# An antibody Fv against a Copia-like N-terminal domain

The target is a retrotransposon Copia-like N-terminal domain-containing protein from rosids.

Target sequence: MGRIISLDGSNYHIWKGKMQDLLYVKELHVPVFEEKKPEDKTEDQWKLLHRQVCGLIRQWVDDNVRNHIENETDARSLWLKLEQM

Starting Fv, with heavy (H:) and light (L:) chains each numbered sequentially: VH: QVHLVQSGAEVKEPGSSVTVSCKASGGGISIHTISWVRQAPGQGLEWMGGIKPSLGKVTSAQRFQGRVTFTADESTTTVYMDLSSLRSDDTAVYYCARRQVTYDFSDDGSTSKIEVSWGQGTLVTVSS VL: EIVMTQSPATLSLSSGERATLSCRASRSIKDDLAWYQQKPGQAPRLLIYDASNLATGFSARFAGSGSGTEFTLTISSLQSEDSAIYYCQQDYTRRRWTFGQGTKVEIK

Folding the sequences together gives this model.
């Protein structure tokens, strides 16, 4: 597995592909890539899963990028914000 | 806020095909379901299908099976609907729509917020 | 396939009256029901999502209720700008939408 690079504002396309792969490997992709909560999860489990995904993504962004997403708890909103930067 | 701009009106002969484009600006399409809905003159809304580009997932209504194709170009943030073997009852306004879901995980519980952005519509007229 | 049935087909009321629109699903869709408002020559606008949540930009005069198979849209004091066709739509089946046939609301 290639190393995940930190998002620095100039490498989004490479970072995006590697981050997508990491999320799928860890089975943490659903909060980003699906709109609805799975029926087999409670609201509390869904909330926690979103927080886990947000925390993981934040580990792989540079400090200047992190400031824009520091308080996001919705993984879809976080992903979209990074995409628009 | 995302804006969806569709290609212009078309007049087609029976048996031909049409491609309607839908370009998103002010937002992406990669992780969204982009749906297509048509409306014949004086009629209700009819869902045709849609695409989720990141997953390569395409769904079409059974009535259009074999005649409709949905594709996406993420580099231009554009989705396409191709409808083949046109007939006069395909005359309609064709809309694209983008569904967005966000969650508010406040201390009082979690709530979802749904937004749906619609293109302006594309009139396709199939002459008889 | 889930079939959405709306009633009445047309609702003609005076300004200020309470309008009640019904939508029935052929099987349970839990709370995954949306209402759309459409005026002539315009694209539809999302009005209610998840059965009871009011979308941004609409007056609190609009209220949605119901769950499972029976849903209601209420307009508490009908205004002239509320004249439109209203569609219910299920969003329960993965990546599939189904619309009701619509209810036209007219001001007498």
């Amino acid at each position: 597995m290639g190393r995940i690079i930190s998002l620095d504002g100039s490498n989004y396309h490479i970072w995006k592909g590697k981050m997508q792969d990491l999320l799928y490997v860890k089975e943490l992709h659903v909060p980003v890539f699906e709109e609805k909560k799975p029926e087999d999860k409670t609201e509390d489990q869904w909330k926690l899963l979103h927080r886990q995904v947000c925390g993981l993504i934040r580990q792989w962004v540079d400090d200047n990028v992190r400031n824009h997403i520091e308080n996001e708890t919705d993984a879809r909103s976080l992903w979209l914000k990074l995409e628009q930067m | 806020q995302v804006h969806l701009v569709q290609s212009g009106a078309e007049v087609k002969e029976p048996g031909s095909s049409v491609t309607v484009s839908c370009k998103a600006s002010g937002g992406g399409i990669s992780i969204h379901t982009i749906s297509w809905v048509r409306q014949a003159p004086g009629q209700g809304l009819e869902w045709m299908g849609g695409i989720k580009p990141s997953l390569g997932k395409v769904t079409s209504a059974q009535r259009f099976q074999g005649r409709v194709t949905f594709t996406a170009d993420e580099s231009t943030t554009t989705v396409y609907m191709d409808l083949s073997s046109l007939r006069s009852d395909d005359t309609a306004v064709y809309y694209c729509a983008r569904r967005q879901v966000t969650y508010d995980f406040s201390d009082d519980g979690s709530t979802s917020k749904i937004e749906v952005s619609w293109g302006q519509g594309t009139l396709v007229t199939v002459s008889s | 396939e889930i079939v959405m049935t709306q009633s009445p087909a047309t609702l003609s009321l005076s300004s200020g009256e309470r309008a009640t629109l019904s939508c029935r699903a052929s099987r349970s869709i839990k709370d995954d029901l949306a209402w759309y408002q459409q005026k002539p020559g315009q694209a539809p606008r999302l009005l209610i999502y998840d059965a009871s949540n009011l979308a941004t930009g609409f007056s609190a005069r609009f209220a949605g209720s119901g769950s499972g198979t029976e849903f209601t849209l209420t307009i508490s004091s009908l205004q002239s700008e509320d004249s439109a066709i209203y569609y219910c739509q299920q969003d329960y089946t993965r990546r599939r939408w189904t619309f009701g046939q619509g209810t036209k609301v007219e001001i007498k």

All structures and binding effects described here are inferred by computation rather than observed.

## The heavy-chain loops

The first mutant, H:L55V, shortens a hydrophobic side chain in CDR-H2. Its parent, the starting design, has no reliable placement on the target, so H:Leu55 has no assignable contacts. With H:L55V, the binder is expected to bind less tightly. The mutant also lacks a dependable pose, leaving the loss unexplained.

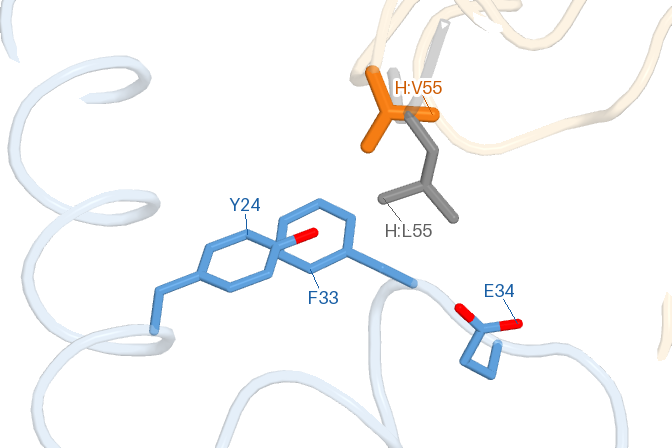
H:L55V near target Tyr24, Phe33 and Glu34, with the old side chain gray, the new one orange and target residues blue. Dashes in these pictures mark polar contacts in a single prediction; the text follows the consensus of the predictions, so the two can differ.

H:T33K replaces a small polar CDR-H1 residue, likewise without known partners, with a long cation. If the binder undergoes this mutation, its complex is predicted to form less readily. No pose emerges to show why.

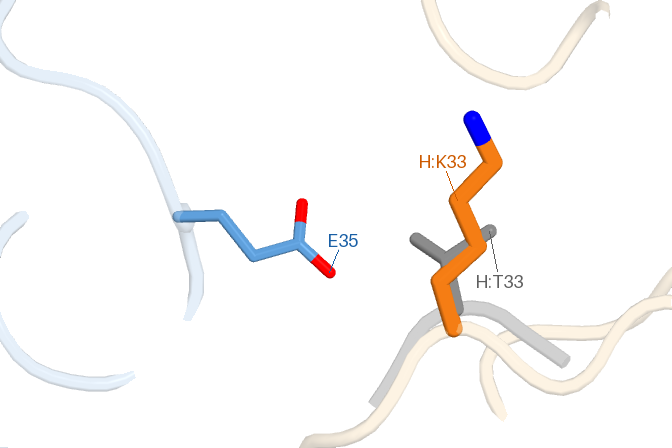
H:T33K beside target Glu35.

H:F105Q trades an aromatic ring in CDR-H3, its contacts undefined, for a flexible amide. The change seems to hurt predicted binding. Placement stays uncertain, though the ring's nonpolar surface may be missed.

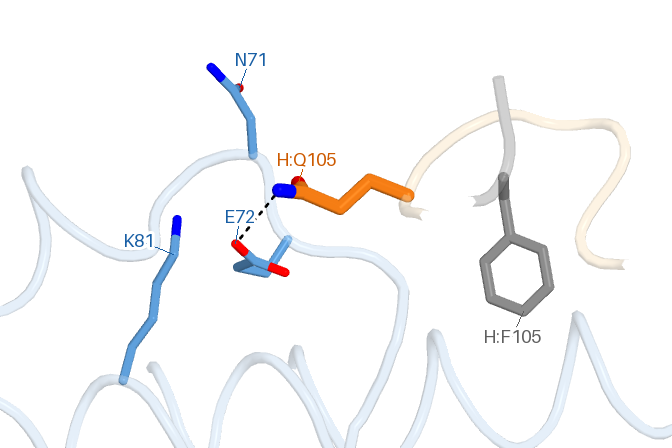
H:F105Q with target Asn71, Glu72 and Lys81, the old binder overlaid on the new pose.

H:S106V makes the next residue, also unplaced, branched and hydrophobic. In that event, computed affinity will probably decrease. There are no trustworthy contacts to interpret.

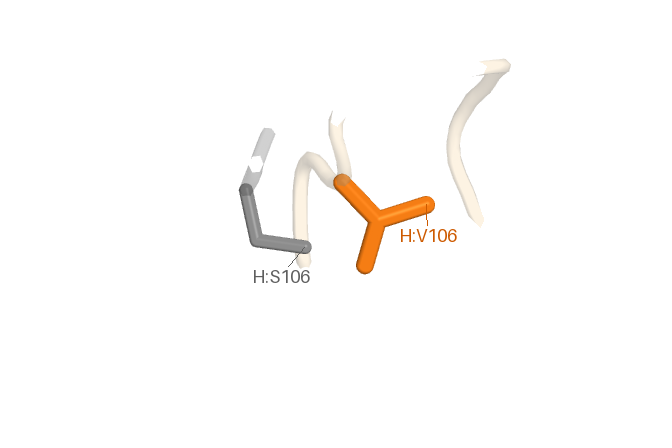
H:S106V, with no target residue near enough to draw.

H:T33H revisits the unplaced CDR-H1 threonine with an imidazole ring. The binder is expected to bind less tightly, again without a settled pose. Both replacements are larger than threonine, suggesting limited room.

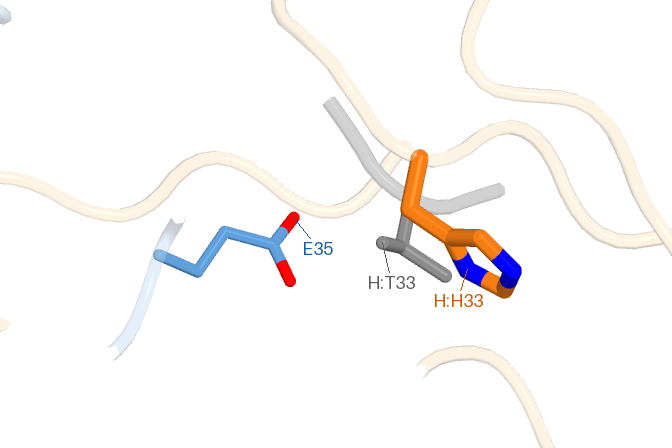
H:T33H beside target Glu35.

H:I31E puts a charge in place of a CDR-H1 isoleucine whose partners are undetermined. The complex is predicted to form less readily. The pose remains unresolved, but a carboxylate would be costly if this position is buried.

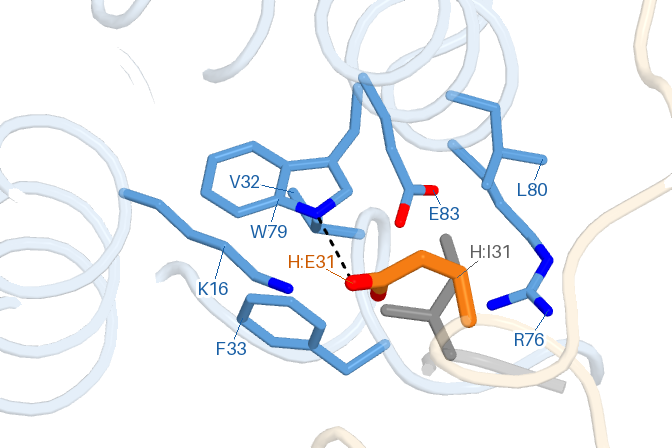
H:I31E among target Lys16, Phe33, Arg76, Trp79 and Leu80.

H:Q100R lengthens and charges a CDR-H3 residue with no established contacts. The change seems to help predicted binding, and the mutant becomes the parent. The Fv now adopts a credible pose, yet H:Arg100 only grazes target Leu80. So slight a contact does not explain the gain, which may arise indirectly through loop conformation.

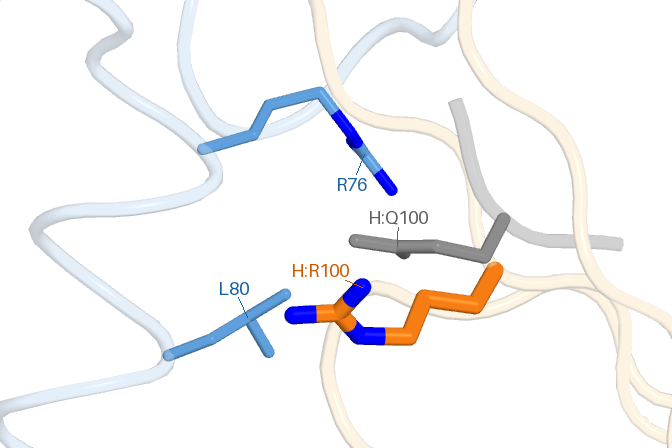
H:Q100R near target Arg76 and Leu80.

## The target loop around Glu34 and Lys36

H:K52S shortens a CDR-H2 lysine that forms a salt bridge with target Glu34 and a hydrogen bond to the target's Phe33 backbone. Computed affinity will probably stay put, so the parent is retained. The serine has no steady partner, but H:Leu55 now packs against target Glu34 and the H:Ser54 backbone bonds to target Tyr24. These gains may offset the lysine's lost contacts.

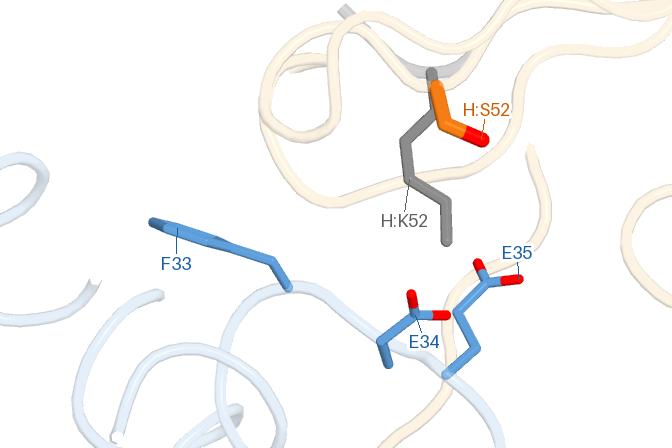
H:K52S with target Phe33, Glu34 and Glu35.

L:Y92F removes the hydroxyl from a CDR-L3 tyrosine that brushes target Lys36. The binder is expected to bind about as tightly, and the mutation is not kept. Phenylalanine makes the same faint contact, while L:Arg94 comes to rest against that lysine. The hydroxyl apparently contributes little in this parent.

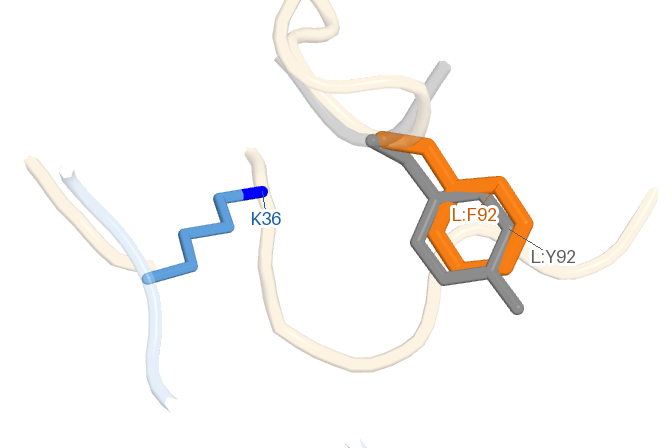
L:Y92F beside target Lys36.

## CDR-H1 and CDR-H3 against the target helices

H:G28T adds a side chain to a CDR-H1 glycine that lies just within reach of target Glu83. The complex is predicted to form more readily, and the mutation is carried forward. Threonine both packs against the glutamate and hydrogen-bonds to it, which glycine has no side chain to do. This plausibly outweighs a new approach between like charges, H:Arg99 and target Lys36.

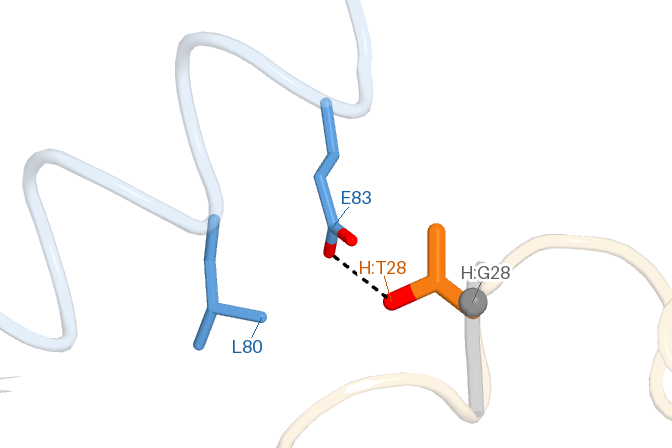
H:G28T with target Leu80 and Glu83.

H:I31Y enlarges a residue now seen nestling against target Phe33, Arg76, Trp79 and Leu80, its backbone bonded to Arg76. The change seems to hurt predicted binding severely. The mutant loses its defined pose. Together with the glutamate result, this suggests a largely hydrophobic pocket that suits a compact, nonpolar side chain.

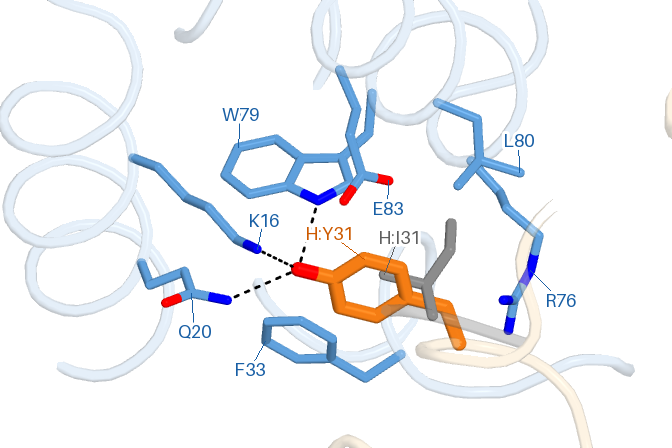
H:I31Y among target Gln20, Phe33, Arg76, Trp79 and Leu80.

H:Y103W enlarges a CDR-H3 ring that lies against target Trp46, His50 and Asp74. The tyrosine also hydrogen-bonds to the target's Glu35 backbone and, through its own backbone, to Asp74. Computed affinity will probably increase greatly, and this mutant becomes the parent. Tryptophan gives up the Glu35 bond, keeps the rest and adds packing against target Lys36. Elsewhere, H:Phe105 reaches target Thr73, the H:Ser110 backbone bonds to target Glu43, and L:Tyr92 bonds to target Glu39. The broader indole probably fills the site better and seats its neighbors more firmly.

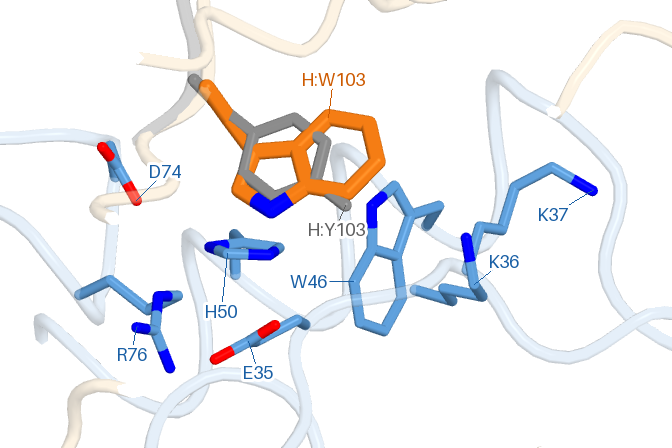
H:Y103W with target Glu35, Lys36, Trp46, His50 and Asp74.

H:I31Y is next made in this new parent, where the isoleucine still touches target Phe33, Arg76, Trp79 and Leu80. The binder is expected to bind far less tightly. This time a pose survives: tyrosine bonds to target Gln20 and packs against Phe33, Trp79 and Glu83, but no longer against Arg76 or Leu80. H:Ser30 loses its bond to target Lys16, the H:Thr33 backbone loses its bond to target Glu35, and H:Lys52 switches from target Glu34 to Glu35. The bulky ring appears to displace the loop, at a cost its new contacts cannot repay.

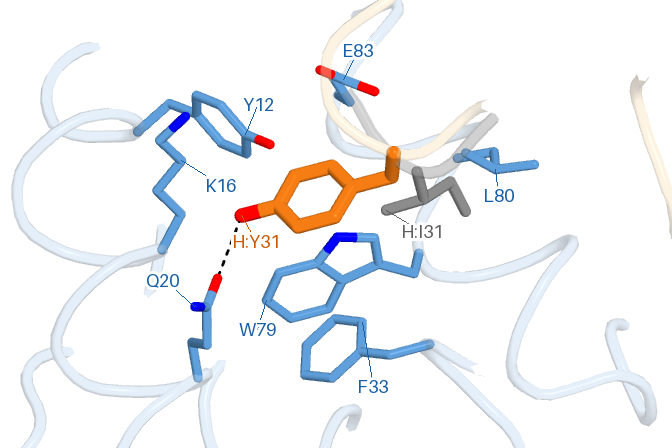
H:I31Y with target Lys16, Gln20, Phe33, Trp79, Leu80 and Glu83.

## CDR-H3 and the edge of CDR-H2

H:G109A adds a methyl group to a CDR-H3 glycine that skims target Glu43. The complex is predicted to form less readily, so glycine stays. Alanine touches the glutamate just as lightly. H:Ser110 gains a bond to that residue's backbone, but L:Tyr92 releases target Glu39, and H:Ser30 shifts from target Lys16 to Glu83. The loop may need a backbone conformation that glycine adopts more easily.

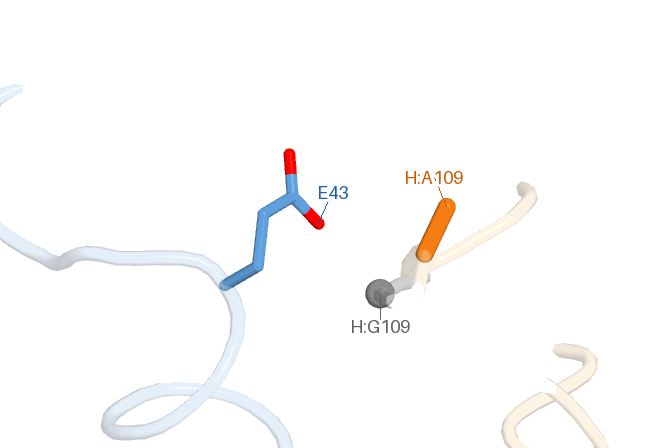
H:G109A beside target Glu43.

H:F105Y adds a hydroxyl to the ring enclosed by target Trp46, Lys47, His50, Thr73 and Asp74. The change seems to hurt predicted binding badly and is discarded. No reliable pose remains, perhaps because the site has no space beyond the ring's tip.

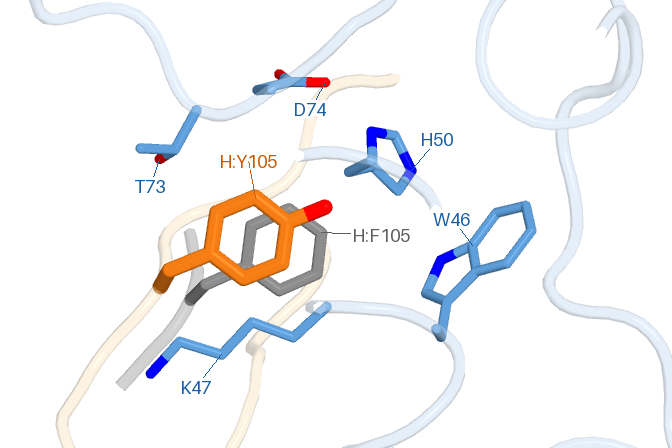
H:F105Y among target Trp46, Lys47, His50, Thr73 and Asp74.

H:R100P replaces the arginine that grazes target Leu80. Computed affinity will probably fall sharply, so arginine is kept. The binder's placement becomes uncertain. Proline restricts the backbone and removes its amide hydrogen, so this result, like the earlier gain over glutamine, could reflect the shape of CDR-H3.

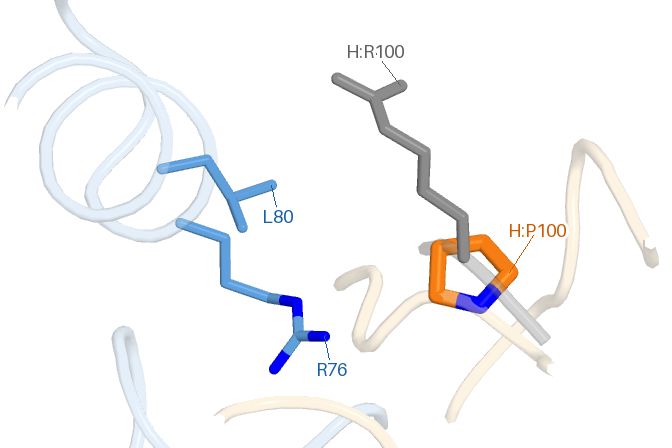
H:R100P near target Arg76 and Leu80, the mutant overlaid on the parent's pose.

H:F105H puts a smaller, polar ring in place of the phenylalanine lying among target Trp46, Lys47, His50, Thr73 and Asp74. The binder is expected to bind about as tightly, and the parent stands. Histidine loses the Trp46 and Thr73 packing but hydrogen-bonds to target His50, while H:Trp103 reaches target Lys37. Given the glutamine and tyrosine results, the site seems to favor a flat ring no longer than phenylalanine.

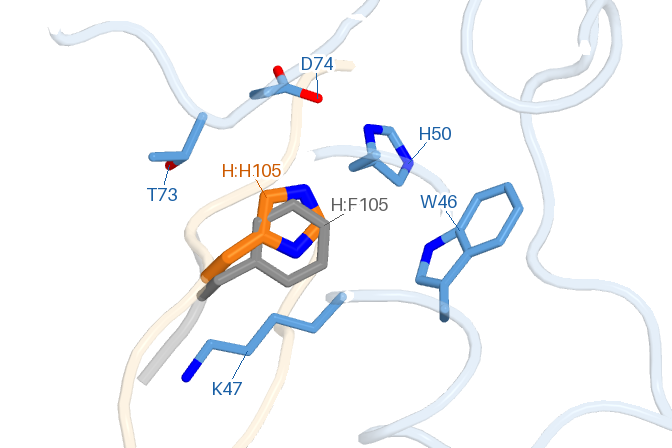
H:F105H among target Trp46, Lys47, His50, Thr73 and Asp74.

H:L55P alters the CDR-H2 leucine that rests on target Tyr24 and Phe33. The complex is predicted to form about as readily, and the mutation is not adopted. Proline only brushes target Gln20 and Tyr24, and H:Ser30 and L:Tyr92 lose their bonds to target Lys16 and Glu39, the serine turning to Glu83. The leucine's packing appears dispensable in this parent, although valine fared worse in the starting design for reasons that remain unclear.

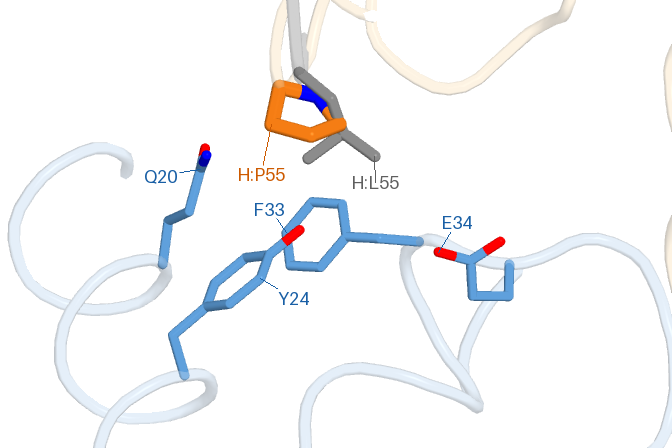
H:L55P with target Gln20, Tyr24, Phe33 and Glu34.

## The assembled interface

The best design overall carries H:G28T/Q100R/Y103W. It is predicted to bind far better than the starting Fv and has a well-defined modelled interface.

Its sequence is: VH: QVHLVQSGAEVKEPGSSVTVSCKASGGTISIHTISWVRQAPGQGLEWMGGIKPSLGKVTSAQRFQGRVTFTADESTTTVYMDLSSLRSDDTAVYYCARRRVTWDFSDDGSTSKIEVSWGQGTLVTVSS VL: EIVMTQSPATLSLSSGERATLSCRASRSIKDDLAWYQQKPGQAPRLLIYDASNLATGFSARFAGSGSGTEFTLTISSLQSEDSAIYYCQQDYTRRRWTFGQGTKVEIK

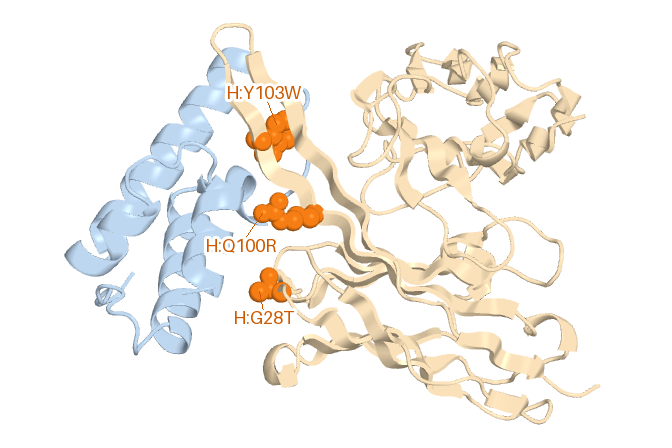
The whole complex, with the target pale blue, the binder pale orange and the side chains that differ from the start as orange spheres.

## What the target wants from a binder

The predictions favor close packing at two sites. The target pocket of Phe33, Arg76, Trp79 and Leu80 suits a compact hydrophobe, H:Ile31. The surface around target Trp46, His50 and Asp74 suits a broad aromatic, H:Trp103, beside a smaller ring, phenylalanine or histidine, at H:105. They also favor threonine at H:28 to engage target Glu83, and arginine at H:100 despite its slight contact.

Complementary charges surround these anchors in the model. Target Glu34 pairs with H:Lys52, L:Arg94 and L:Arg95, Glu35 with H:Arg99, Lys36 with L:Asp32 and L:Asp91, Glu39 with L:Lys30, and Lys16 with H:Glu74. Of these binder residues only H:Lys52 is mutated, and it proves replaceable in the prediction.

The predictions argue most strongly against tyrosine at H:31 or H:105 and proline at H:100. They also disfavor alanine at H:109 and, on weaker evidence from the unplaced starting design, glutamate at H:31, lysine or histidine at H:33, glutamine at H:105, and valine at H:55 or H:106.